Target, a universal stress protein: MYQKIVVPIDNSDTAAAAFDHALALAQLAKSELILLHVSDISRATIASSVMPGLDLPSYDEQRDRVEGEIQAMLDRLSLQAQNQGIACSNRLIEQRGGNAADALLKAAALVHADLIVMGTHGYSGFMHLIFGSMAESLLHRTTIPVLLVRLNEDDDE

Starting binder, a nanobody (VHH): QVQLQESGGGLVQPGGSLRLSCAASGLTFGVKLMSWYRQAPGKERELVATTFMDLPLTQYADSVKGRFTISRDNAKNTVSLQMNSLKPEDTAVYYCNLLQFRGGERYEYWGQGTQVTVSS

The site lies mainly on helices of the target. Residues Phe19 to Ala29 present the nonpolar Leu23, Ala24, Leu25 and Leu28 among the polar Asp20, His21 and Gln27, with Gln80, Gln84, Tyr2 and Leu147 around them. All three of the binder's CDR loops reach this surface. Numbering runs sequentially along each chain and follows no antibody scheme.

Nothing here is measured in a lab: the structures are predicted, and each effect is judged from the modelled interface. Each round tests one substitution against the baseline, the best design so far.

Round 1 tries R106T in CDR3, which is predicted to be harmful. The binder's Arg106 rests against the target's Gln84, and with threonine the model finds no reliable placement for the nanobody. A short, branched side chain may be a poor replacement for arginine's long arm.

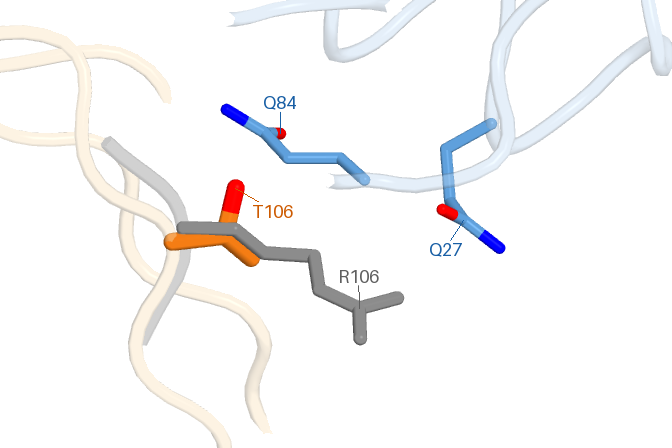
R106T overlaid on the earlier pose near Gln27 and Gln84, with the old side chain gray, the new one orange and target residues blue. Here and below, any dashes link polar atoms that lie close in one sampled model; the text counts only contacts that most of the models share.

In round 2, K32Y in CDR1 is expected to help. Neither lysine nor tyrosine keeps a steady contact with the target, so the benefit is probably indirect, perhaps through the shape of the loop. Elsewhere, the binder's Leu33 gains packing on the target's Leu28, Gln59 reaches the target's Met1, and Arg106 hydrogen-bonds to the backbone of Gln84. This design becomes the baseline.

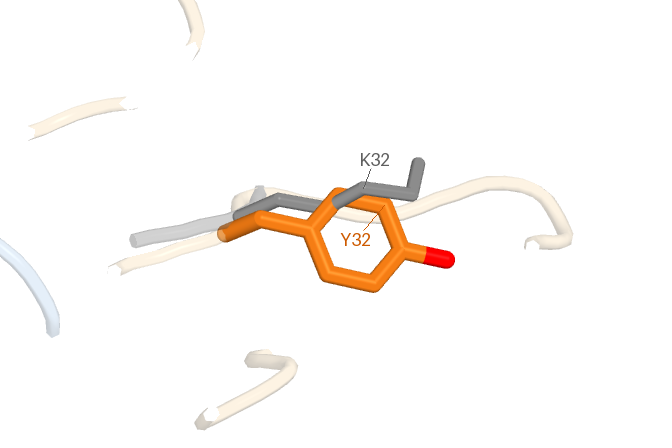
K32Y, with no target residue near enough to draw.

Round 3 makes R106G, and the variant is predicted to bind more weakly. In this baseline Arg106 hydrogen-bonds to the target's Gln27 and the Gln84 backbone, and also lies against Gln84. Glycine offers only a main-chain bond to Gln84. The binder's Phe101 gains contact with that residue, apparently too little to compensate, and the Gln59 contact with Met1 goes.

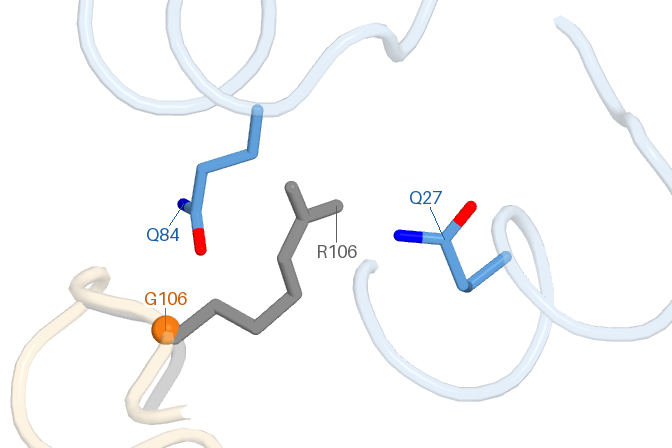
R106G with the target's Gln27 and Gln84.

G103E, in round 4, is predicted to be very harmful. Gly103 in CDR3 hydrogen-bonds through its backbone to the target's Asp20, whereas the glutamate variant has no dependable pose. The substitution brings a negative charge toward an acidic residue and may also restrict a turn that needs glycine's flexibility.

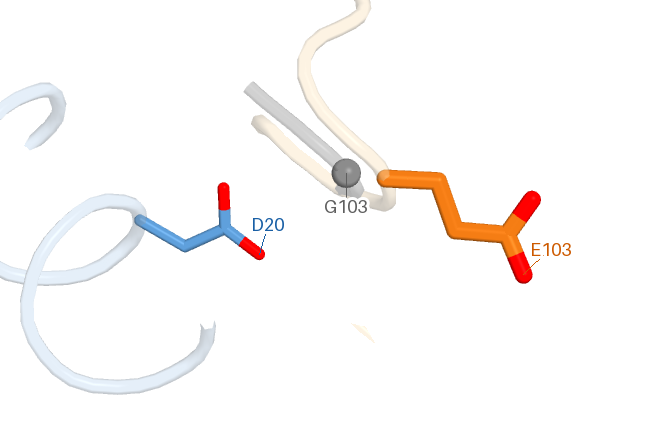
G103E overlaid on the earlier pose beside the target's Asp20.

Round 5 changes the neighbouring position with R102N, which is expected to hurt badly. The binder's Arg102 only grazes the target's Asp20, yet asparagine leaves the complex without a convincing arrangement. So faint a contact does not explain the loss, though longer-range attraction to Asp20 could matter.

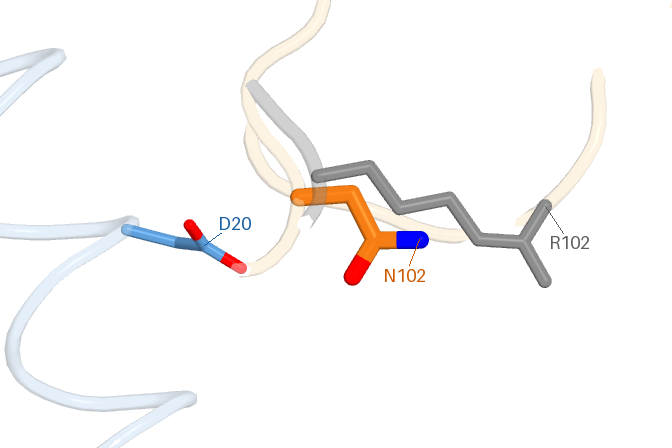
R102N overlaid on the earlier pose beside the target's Asp20.

With L33G in round 6, the nanobody is predicted to bind much more weakly. Leu33 of CDR1 sits against the target's Ala24, Gln27 and Leu28, in the middle of the site. Glycine gives no settled pose, probably because it leaves a hole in this packing.

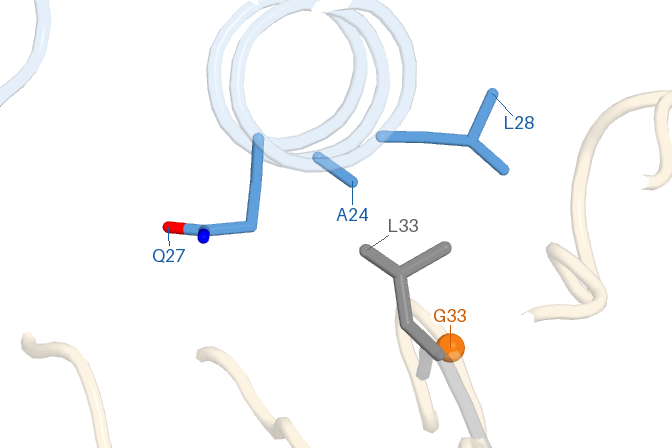
L33G overlaid on the earlier pose with the target's Ala24, Gln27 and Leu28.

Round 7 tests L33F, and the predicted harm is again large. The model can no longer place the binder with confidence, although phenylalanine is hydrophobic too. Taken with glycine, this suggests that the space over the target's Ala24, Gln27 and Leu28 calls for something of leucine's size and shape.

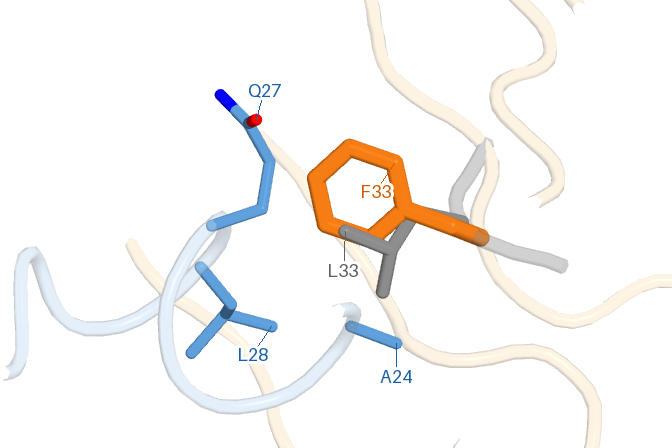
L33F overlaid on the earlier pose with the target's Ala24, Gln27 and Leu28.

The substitution in round 8, F101Y, is expected to hurt severely. Phe101 in CDR3 lies across the target's Asp20, Leu23, Ala24 and Gln27. Tyrosine adds just a hydroxyl, yet the pose becomes uncertain. The ring may fit too snugly to accept an extra polar group.

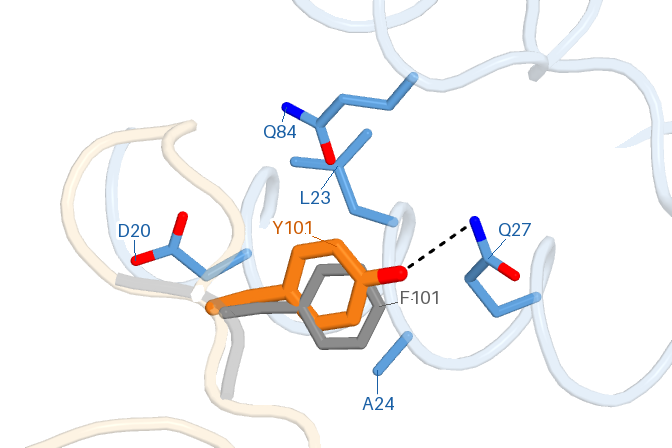
F101Y with the target's Asp20, Leu23, Ala24, Gln27 and Gln84.

Round 9 moves to CDR2 with L57Q, predicted to be strongly harmful. The binder's Leu57 only brushes the target's Leu25 and Leu28, but glutamine yields no reliable pose. These light contacts hardly account for the effect; possibly leucine shields the edge of the nonpolar patch from water.

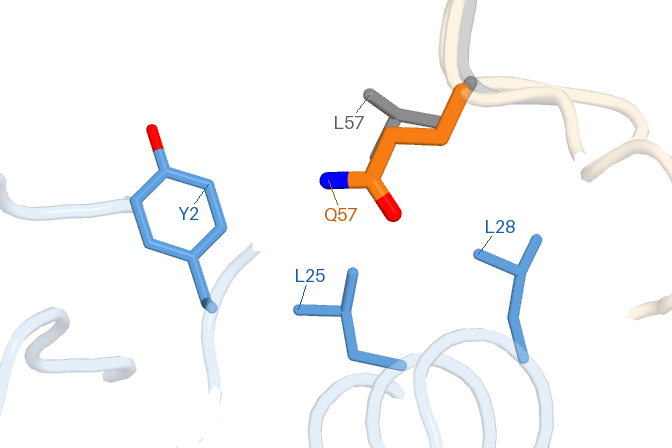
L57Q overlaid on the earlier pose with the target's Tyr2, Leu25 and Leu28.

E105Q, in round 10, is predicted to be harmless, with no real gain. Glu105 of CDR3 hydrogen-bonds to the target's Gln80, while glutamine just skims Gln80 and Gln84. The Gln59 contact with Met1 also lapses. Neither the charge nor the bond appears essential, and the baseline keeps glutamate.

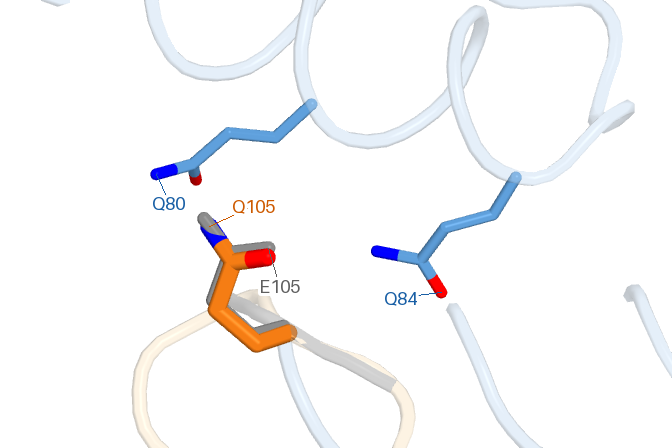
E105Q with the target's Gln80 and Gln84.

In round 11, G103Y is predicted to bind far more weakly. Where glycine's backbone bonds to the target's Asp20, tyrosine leaves no trustworthy pose. Since a neutral side chain fares as poorly as an acidic one, lack of room or a need for glycine's backbone angles is a likelier reason than charge alone.

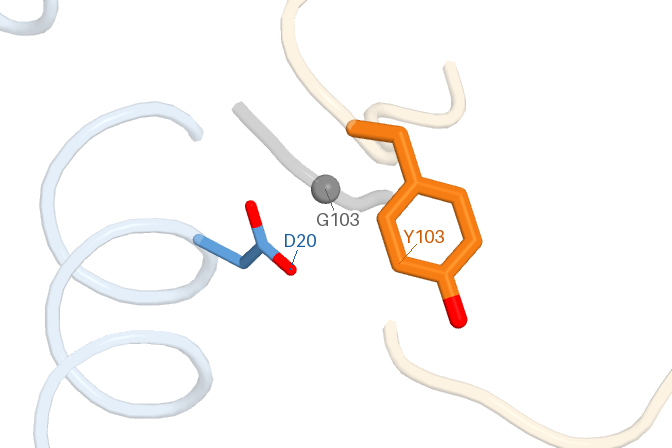
G103Y overlaid on the earlier pose beside the target's Asp20.

Round 12 tries R106M, which is expected neither to help nor to hurt. Methionine still lies against the target's Gln84 but gives up arginine's hydrogen bonds to Gln27 and the Gln84 backbone, and Gln59 leaves Met1. Packing by a long side chain thus seems able to suffice. Arginine stays in the baseline.

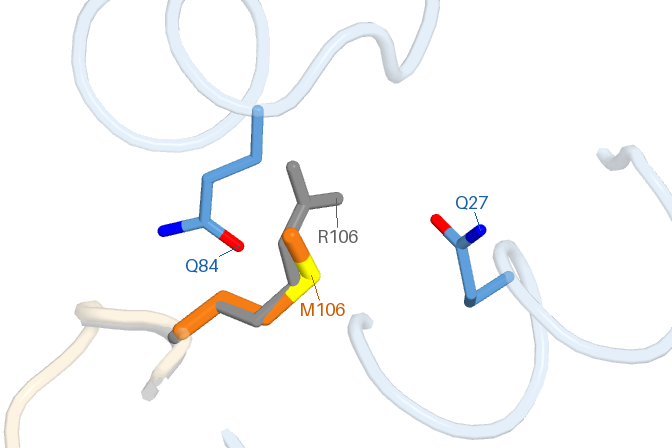
R106M with the target's Gln27 and Gln84.

For V31P in round 13, predicted binding is about unchanged. Proline covers the target's Asp20 and His21 as valine does, so this CDR1 position seems to accept either compact nonpolar residue. Phe101 gains contact with Gln84, while the binder loses Phe52's packing on Leu28, Gln59's on Met1 and Arg106's bond to the Gln84 backbone. Valine is retained.

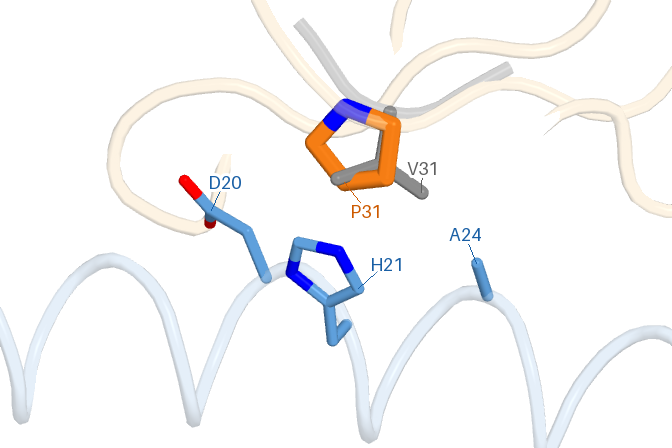
V31P with the target's Asp20, His21 and Ala24.

Round 14 brings R106Q, predicted to be very harmful. Arginine's contacts with the target's Gln27 and Gln84 give way to an uncertain pose. Glutamine is nearly as long as methionine, so reach alone is not enough, and a longer nonpolar stretch may be what counts. The contacts do not explain why glutamine fares worse than glycine.

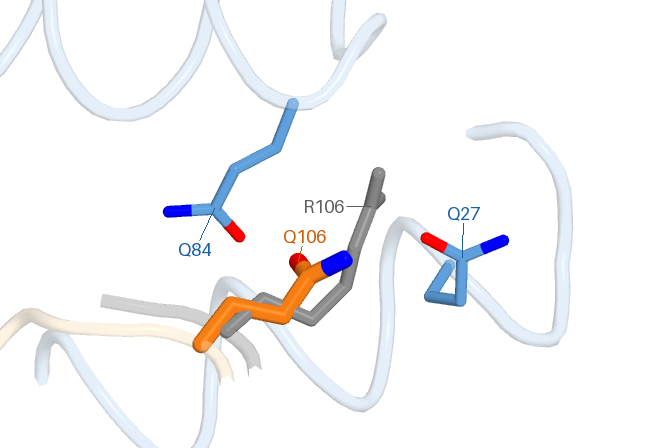
R106Q overlaid on the earlier pose with the target's Gln27 and Gln84.

L99Q, in round 15, is expected to hurt a great deal. Leu99 in CDR3 presses against the target's Gln27, and with glutamine the model settles on no clear pose. Although Gln27 has a polar tip, it seems to be used here as a packing surface, which suits leucine better than another amide.

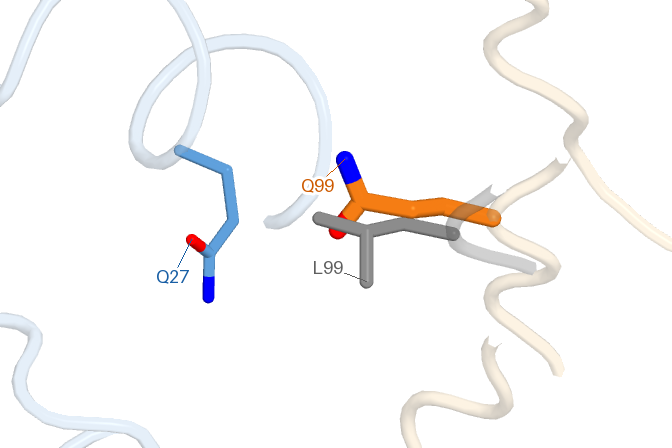
L99Q with the target's Gln27.

Round 16 makes D54S in CDR2, and the design is predicted to bind much more tightly. Asp54 hydrogen-bonds to the target's His21, whereas serine is scarcely in contact with it, and Gln59 loses Met1. Lost contacts do not explain a gain. One possibility is that the carboxylate costs more to strip of water, or to hold near the target's Asp20, than its bond repays. Ser54 joins Tyr32 in the new baseline.

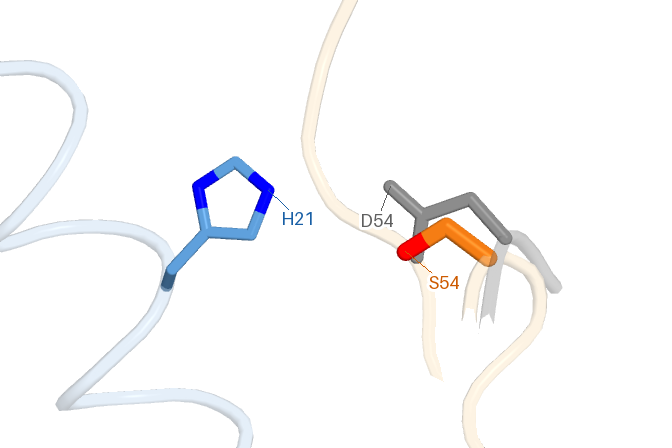
D54S with the target's His21.

In round 17, L99T is predicted to be harmful. Threonine hardly reaches the target's Gln27, where leucine fits closely. Arg106 adds a main-chain bond to Gln84, and Phe52 loses contact with the target's His21. Both replacements for Leu99 are more polar, which suggests a need for nonpolar bulk here.

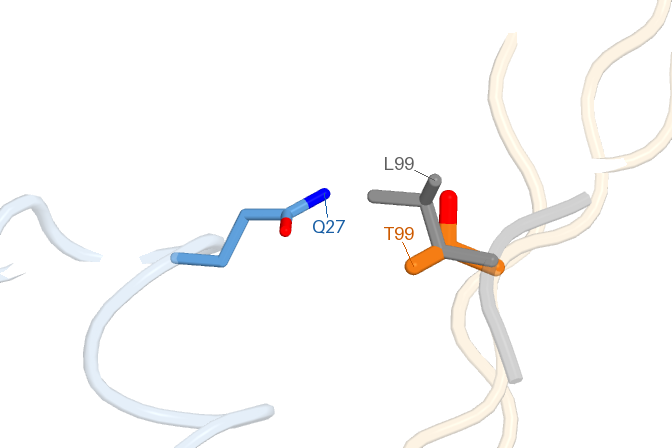
L99T with the target's Gln27.

Round 18 tests F52L in CDR2, which is predicted to be helpful. Phe52 touches the target's His21, Ala24 and Leu25, while leucine keeps only Leu25. The shorter contact list does not explain the improvement, though a smaller side chain may let the loop sit more comfortably on the helix. The substitution is carried forward.

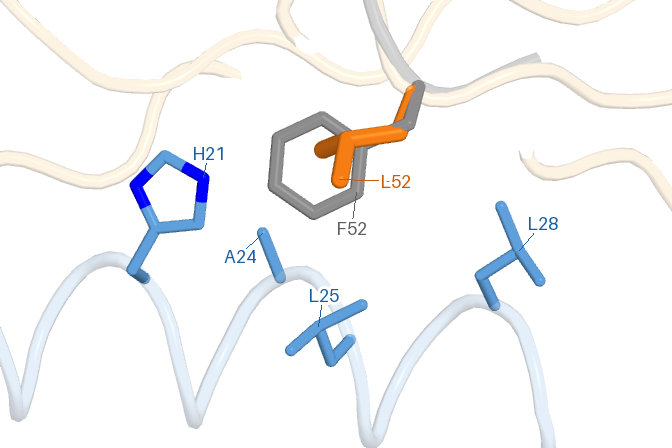
F52L with the target's His21, Ala24, Leu25 and Leu28.

The best design combines K32Y, F52L and D54S. It has a confidently modelled interface and is predicted to bind much more tightly than the start.

Final sequence: QVQLQESGGGLVQPGGSLRLSCAASGLTFGVYLMSWYRQAPGKERELVATTLMSLPLTQYADSVKGRFTISRDNAKNTVSLQMNSLKPEDTAVYYCNLLQFRGGERYEYWGQGTQVTVSS

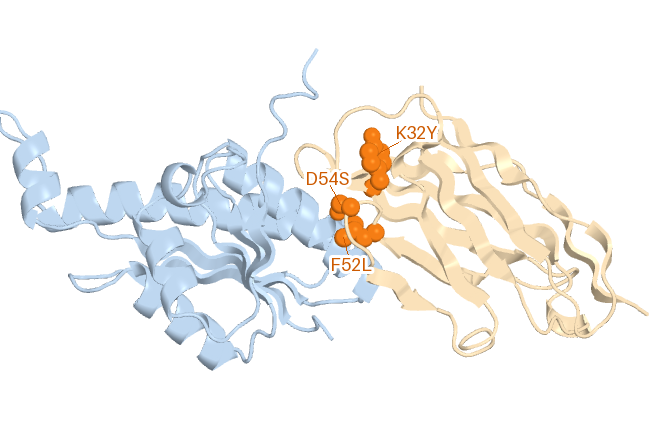
The final complex, with the target pale blue, the binder pale orange and the side chains that differ from the start as orange spheres.

Against this target, the predictions favor closely fitted nonpolar packing along the helix from Asp20 to Leu28. The binder's Leu33, Leu99 and Phe101 carry the centre, around the target's Ala24 and Gln27, with valine or proline at 31 covering Asp20 and His21. In CDR2, Leu52 meets the target's Leu25 and Leu55 its Leu147, while Thr50, Leu57 and Gln59 gather on Leu28. Small, neutral serine is preferred to aspartate at 54, and tyrosine to lysine at 32, despite their having little or no direct contact.

In CDR3, the predictions favor keeping Arg102 and Gly103 near the target's Asp20, where the backbones of Gly103 and the untested Gly104 form hydrogen bonds. Position 106 does best with arginine or methionine against Gln84, and 105 accepts glutamate or glutamine. They argue against glycine or phenylalanine at 33, polar replacements at 57 and 99, a hydroxyl on the ring at 101, added bulk at 103, and threonine, glycine or glutamine at 106.